A tyrosine sits among the helices of the target, a phage protein, on a face that mixes hydrophobic side chains with acidic and basic ones. The binder considered here is a 125-residue nanobody, numbered sequentially rather than by an antibody scheme.

Target sequence: MITEILKAYDDMAIPAMNVSQLRGETERLSELIGYLIEKAKAYREEKDIKGAEAIEQIVLDDLYFEFESVHGQFEEEFKNWEQKYKRFENVCKYYGVPVPTLKDNNVIQFRKGVK

Starting nanobody: EVQLVESGGGVVQPGGSLRLSCAASGFTSFFVNLYWYRQAAGIERELIAYITRRGETNYVDSVKGRFTISRDNSENTMYLQMNSLRAEDTGLYYCARGYTRPDEPSTDESDITHWGQGTLVTVSS

Here is the predicted structure of the unmutated complex.
């Protein structure tokens, strides 16, 4: 009973840390992409099309690819965390132990930005 | 050079159908959102539909259920299937591409980087 509950709980630790790290990486990439979009728009407003296209075609293309890669890893790791959480919940229910919850679930809030 | 070329406009009776095409060239399609705008005489150009690089679609209420946007990334072509056409659908139809913002697609026209020349759709008896 206790060993199985503790193992199921512990199995969430690494996925939870990975989800948090990948969310931070996704947010940083999103901010950088947004900044560079505004720079490209400024070049177009000044009629510097070569400057705008350099950002758009050389830098933004690579960042869009990197963003999708990191976001895909985040989604995969979040699914992994959800599976571990579900197993932990089921082990608790099997032994008649209340599932411990905090008022706010930090991993769910990080993924969705839900308050 | 990025180019967008619309085709498929014409004259059609009310209740009829048309399919517009937007041939794109000069860019890598996997990070591009594509847009359909229209402009009736004397009115500002308005967004009517868009499709994200991931294939998610959005429509304004006035065309929802009648128009369907789709894309073929292997042909770098976007389509707009227009059914149940009405007189108020008459106008110039533009395809456009814009920046891809990671959080959500932009509906701000200032994020549009390239426009086609437009194709005329006339709905009349």

Every structure and outcome below comes from computational prediction, and none from an experiment. Each mutant is compared with the parent sequence, meaning the best design so far. The starting nanobody has no reliably predicted placement on the target.

## Mutant 1: positions 31, 103 and 111

The mutant with F to I at position 31, D to K at position 103 and D to S at position 111 is predicted to be a worse binder than the parent sequence. The edits shrink a hydrophobic side chain in the CDR1 loop and remove two negative charges from CDR3. Neither design docks convincingly, so contacts cannot explain the result.

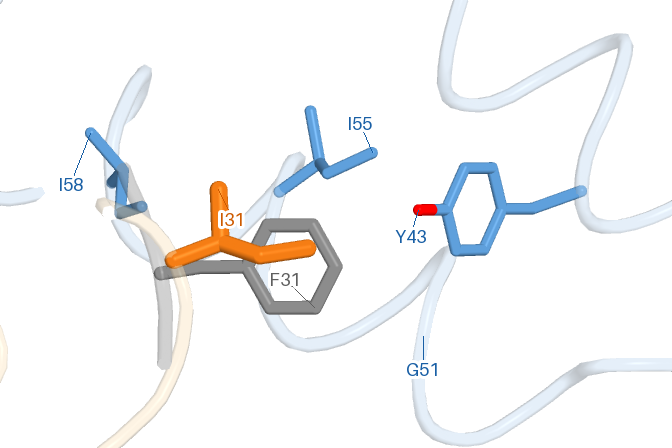
F to I at position 31, with the old side chain in gray overlaid on the new in orange, and target Y43, G51, I55 and I58 in blue. Each close-up shows one of several predicted models, with close polar atoms joined by dashes; the text follows the consensus of the predictions, so the two can differ.

## Mutant 2: positions 31, 102 and 111

With F to N at position 31, P to E at position 102 and D to E at position 111, the nanobody is expected to engage the target less strongly. CDR1 loses an aromatic ring and CDR3 a rigid proline, but there is no dependable pose in which to interpret either.

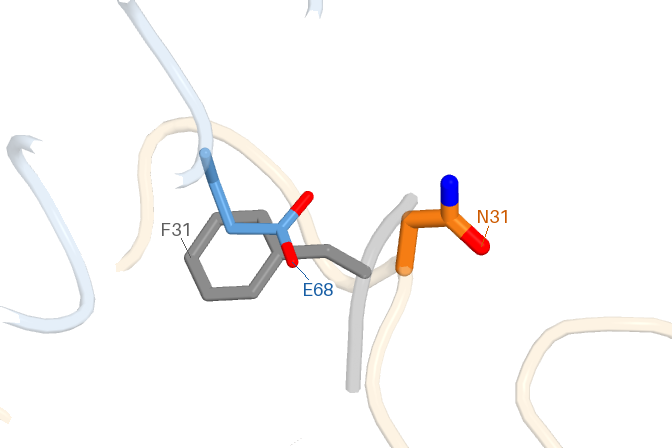
F to N at position 31, shown with target E68.

## Mutant 3: positions 28, 99 and 102

Combining T to S at position 28, Y to F at position 99 and P to E at position 102 compromises predicted affinity. Placement remains uncertain, and the three effects cannot be separated.

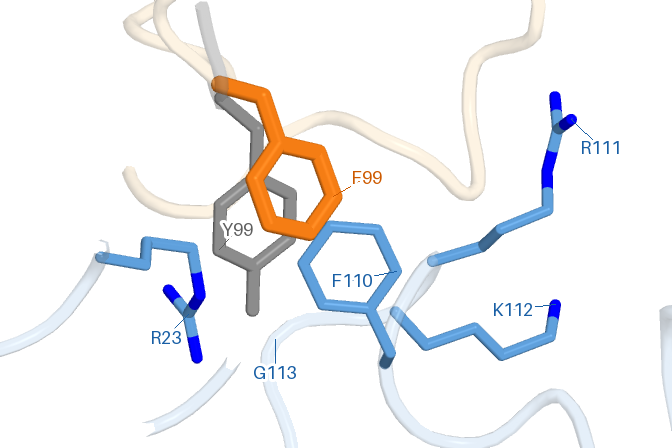
Y to F at position 99, shown with target R23 and F110 through G113.

## Mutant 4: position 100

After T to G at position 100, the modelled interface is plausibly less stable. Glycine may make CDR3 too flexible, although no trustworthy contacts support that inference. The starting nanobody remains the parent sequence.

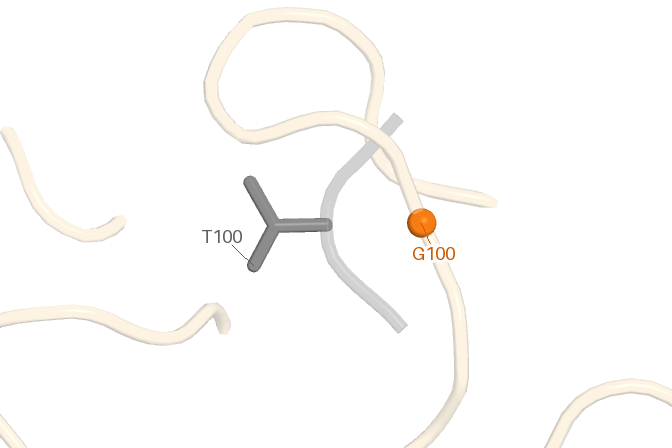
T to G at position 100, with no target residue near enough to draw.

## Mutant 5: position 53

R to F at position 53 probably tightens binding, according to the prediction. The nanobody now takes a defined pose, with F53 of CDR2 resting against target E68. A flat ring may suit the glutamate's hydrocarbon stem, though this alone does not explain why an oppositely charged arginine fares worse. The edit is carried forward.

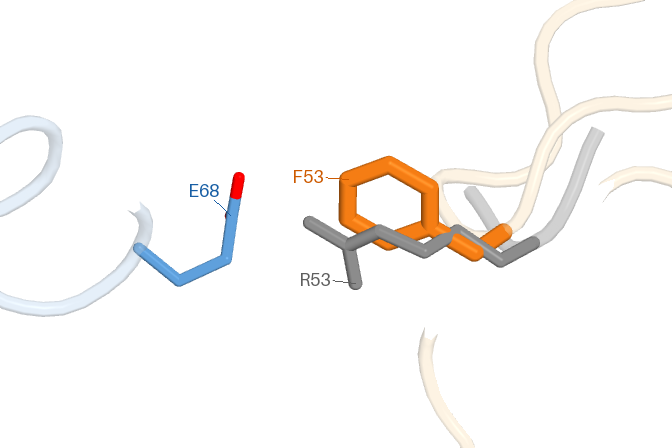
R to F at position 53, shown with target E68.

## Mutant 6: positions 27, 54 and 110

F to H at position 27, R to T at position 54 and S to D at position 110 give a far worse predicted binder. In the parent sequence, F27 grazes target D61, R54 forms a salt bridge with target E68, and S110 hydrogen-bonds to target K41. The mutant no longer docks reliably. Threonine cannot supply the salt bridge, which is one possible cause among the three edits.

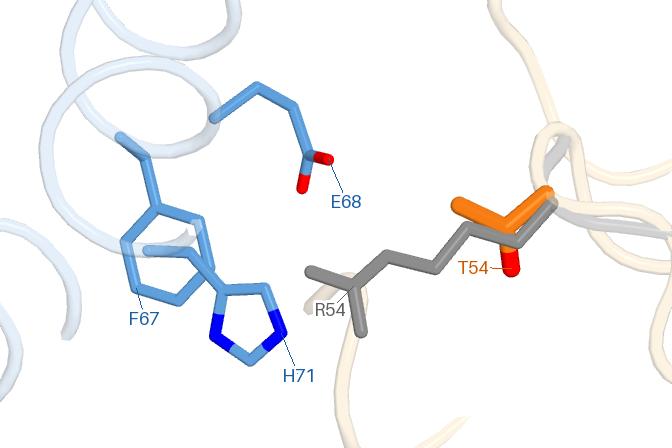
R to T at position 54, shown with target F67, E68 and H71.

## Mutant 7: position 101

With R to K at position 101, the nanobody is expected to engage the target about as strongly as before. The arginine lies against target I37 and pairs with E38, close to the like-charged K41. The lysine instead lies against target S30 and G34 and pairs with E31, while binder F31, F53 and Y99 shift their packing. One salt bridge apparently substitutes for another. The parent sequence keeps R101.

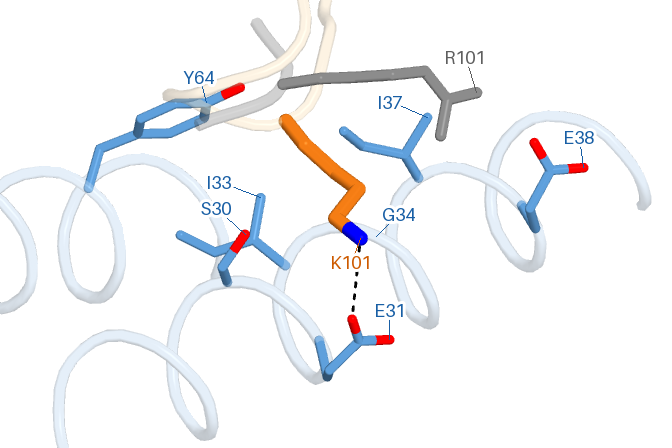
R to K at position 101, shown with target S30, E31, G34, I37 and E38.

## Mutant 8: position 100

T to V at position 100 boosts computed affinity. Both residues press against the target's tyrosine, Y64, and hydrogen-bond to it through the backbone, while binder Y99 now also reaches target L60. Valine replaces threonine's hydroxyl with a methyl group, which may help seat the loop on this hydrophobic patch. The edit is carried forward.

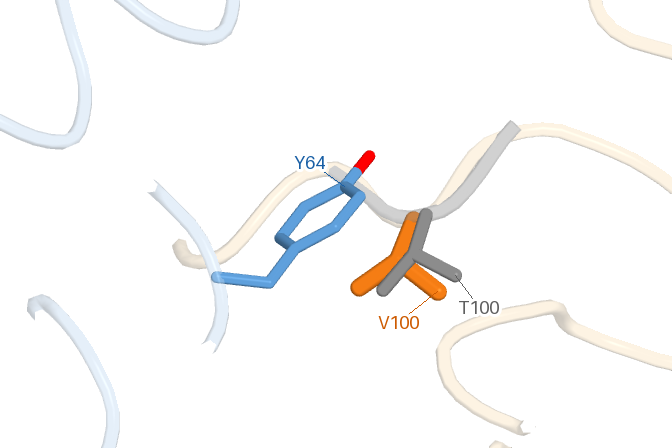
T to V at position 100, shown with target Y64.

## Mutant 9: position 103

After D to G at position 103, the modelled interface is plausibly as stable as before. Aspartate only brushes target S30 and G113, and glycine only brushes target V114 and K115, suggesting that this side chain contributes little. The parent sequence is unchanged.

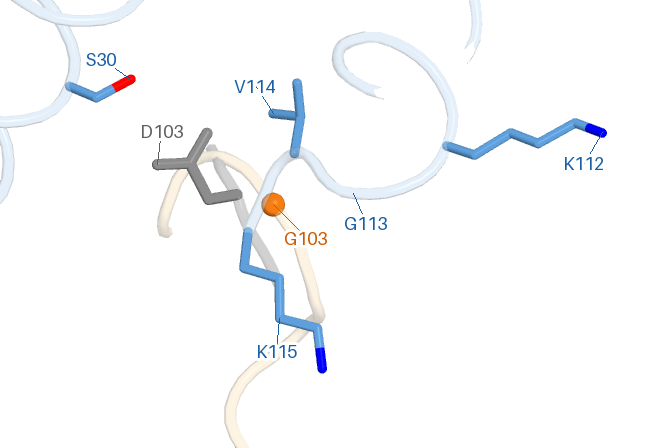
D to G at position 103, shown with target S30 and K112 through K115.

## Mutant 10: position 99

Y to F at position 99 probably makes binding far looser in the model. The tyrosine nestles among target I37, A40, K41, E56 and L60 and hydrogen-bonds to E56. Phenylalanine retains most of that packing but loses the hydrogen bond and the L60 contact. The hydroxyl therefore seems to anchor the ring, and Y99 stays.

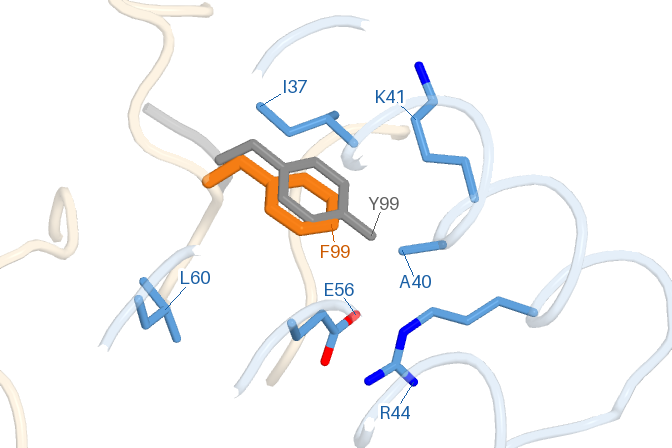
Y to F at position 99, shown with target I37, A40, K41, R44, E56 and L60.

## Mutant 11: positions 53, 100 and 103

F to Y at position 53, V to T at position 100 and D to G at position 103 yield a worse predicted binder than the parent sequence. Y53 keeps its packing against target E68, adds a hydrogen bond to it and reaches target Y64. T100 preserves valine's contacts, G103 has no lasting partner, and binder R101 and P102 also gain contacts with Y64. These additions do not explain the decline, and they show that extra contacts need not improve a design.

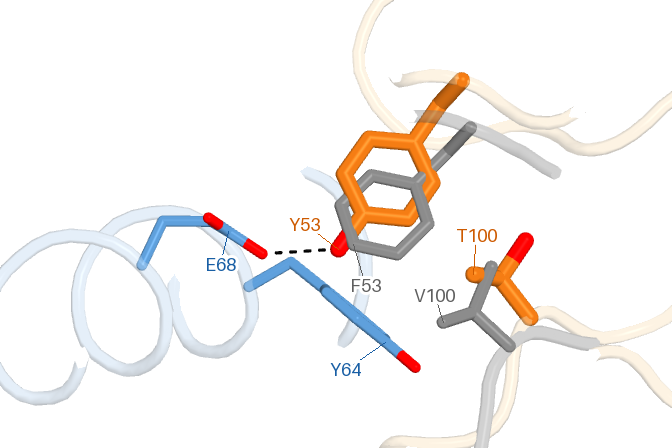
V to T at position 100 and F to Y at position 53, shown with target Y64 and E68.

## Mutant 12: position 111

With D to A at position 111, the nanobody is expected to engage the target far less strongly. The aspartate forms a salt bridge with target K41 despite lying near the acidic E38. With alanine, the pose becomes uncertain, suggesting that the attraction outweighs the repulsion and helps hold CDR3 in place.

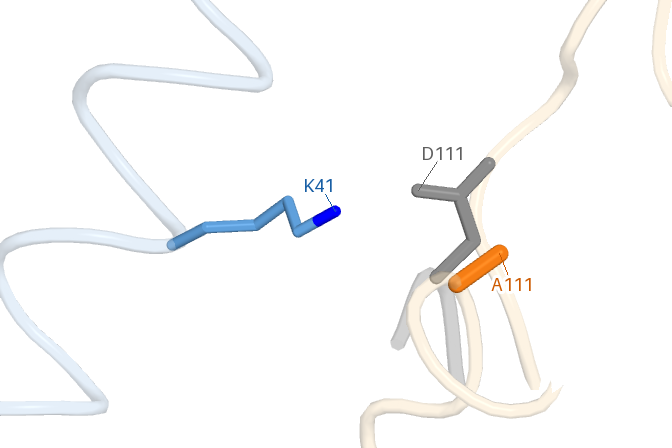
D to A at position 111, shown with target K41.

## Mutant 13: positions 29, 110 and 111

Together, S to D at position 29, S to T at position 110 and D to Y at position 111 severely compromise predicted affinity. In the parent sequence, S29 hydrogen-bonds to target D61, while S110 and D111 both hold target K41. The mutant has no settled placement. Losing the salt bridge may suffice, as mutant 12 suggests, and an aspartate facing D61 could add repulsion.

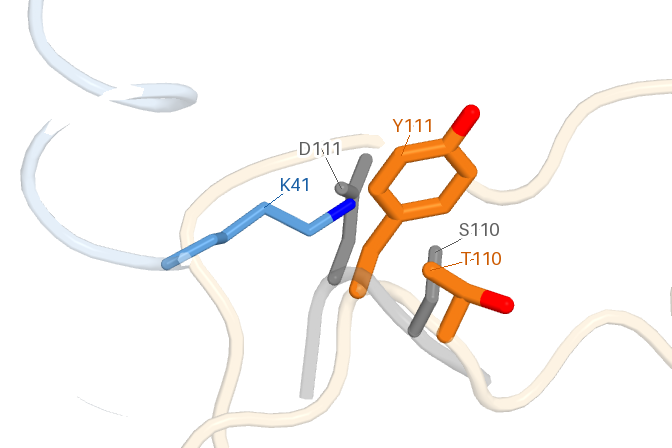
S to T at position 110 and D to Y at position 111, shown with target K41.

## Mutant 14: positions 31, 99 and 102

After F to L at position 31, Y to T at position 99 and P to L at position 102, the modelled interface is plausibly far less stable. Beforehand, F31 lies against target Y64, F65 and E68, P102 meets target S30, I33 and F67, and Y99 hydrogen-bonds to target E56. Afterward, no reliable pose emerges. Given mutant 10, the missing tyrosine is a likely contributor, though the other edits may matter too.

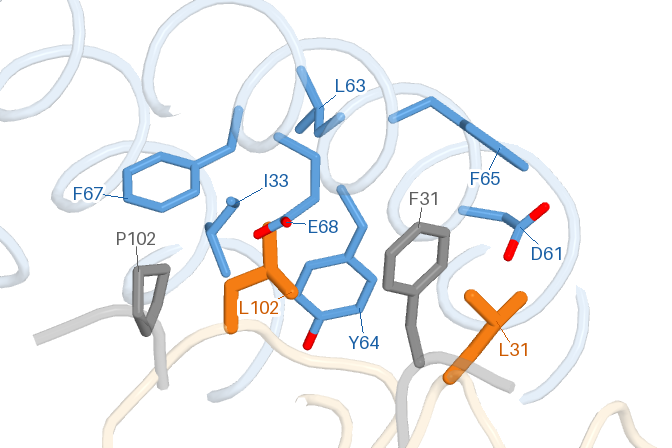
F to L at position 31 and P to L at position 102, shown with target I33, Y64, F65, F67 and E68.

## Mutant 15: position 99

Y to D at position 99 is predicted to give what is probably a far looser complex. The nanobody again fails to dock convincingly. Aspartate lacks the ring that meets target I37, A40 and L60, and would presumably bring a negative charge near target E56. The parent sequence is still mutant 8.

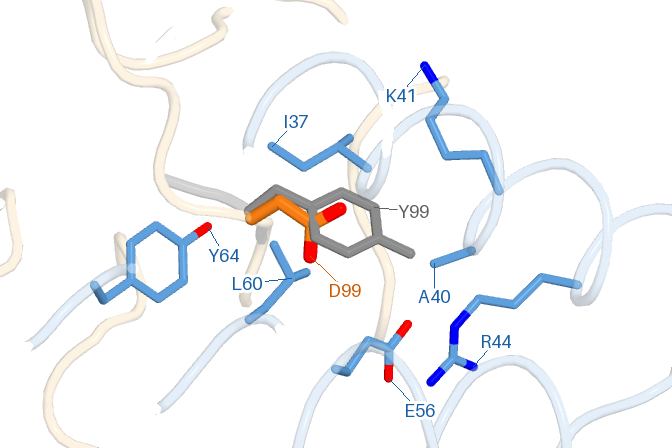
Y to D at position 99, shown with target I37, A40, K41, E56 and L60.

## Mutant 16: positions 100, 103 and 106

V to T at position 100, D to G at position 103 and S to P at position 106 produce a better predicted binder than the parent sequence. T100 keeps the packing and backbone hydrogen bond with target Y64. G103 makes no persistent contact, nor does position 106 before or after. Binder F31 loses its packing against target E68, and P102 against target S30.

The contacts do not explain the gain. Since threonine ranks below valine in mutant 8 and glycine is neutral in mutant 9, proline may help by stiffening CDR3, but it is never tested alone. All three edits are kept.

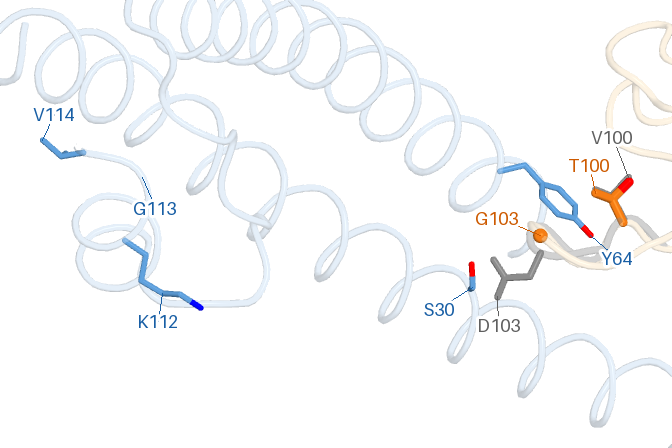
V to T at position 100 and D to G at position 103, shown with target S30, Y64 and K112 through V114.

## The resulting design

Mutant 16 is the best design overall and is predicted to bind far better than the start, with moderate confidence in its modelled interface. Its net edits are R to F at position 53, D to G at position 103 and S to P at position 106.

Final sequence: EVQLVESGGGVVQPGGSLRLSCAASGFTSFFVNLYWYRQAAGIERELIAYITFRGETNYVDSVKGRFTISRDNSENTMYLQMNSLRAEDTGLYYCARGYTRPGEPPTDESDITHWGQGTLVTVSS

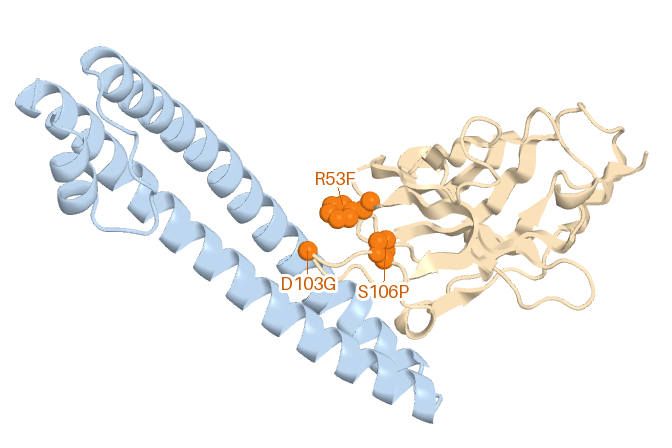
The final complex, with the target in pale blue, the binder in pale orange and side chains that differ from the start as orange spheres.

The predictions favor a CDR3 with tyrosine at position 99, combining hydrophobic packing with a hydrogen bond to target E56, and aspartate at position 111, pairing with target K41 alongside binder S110. Threonine or valine at position 100 fits against target Y64, with valine ahead in the direct comparison. Position 101 accepts arginine or lysine, and position 103 tolerates glycine.

In CDR2, the predictions favor phenylalanine at position 53, next to the R54 salt bridge with target E68. Binder F27, S29 and F31 cover target Q57, D61, Y64 and F65, and binder P102 meets target I33 and F67. These four positions, like 54, 106 and 110, are tested only in combination, so their requirements are less certain.

The edits predicted most clearly to harm binding remove the hydroxyl or ring at position 99 or the negative charge at position 111. Glycine at position 100 is also disfavored, at least in the starting nanobody.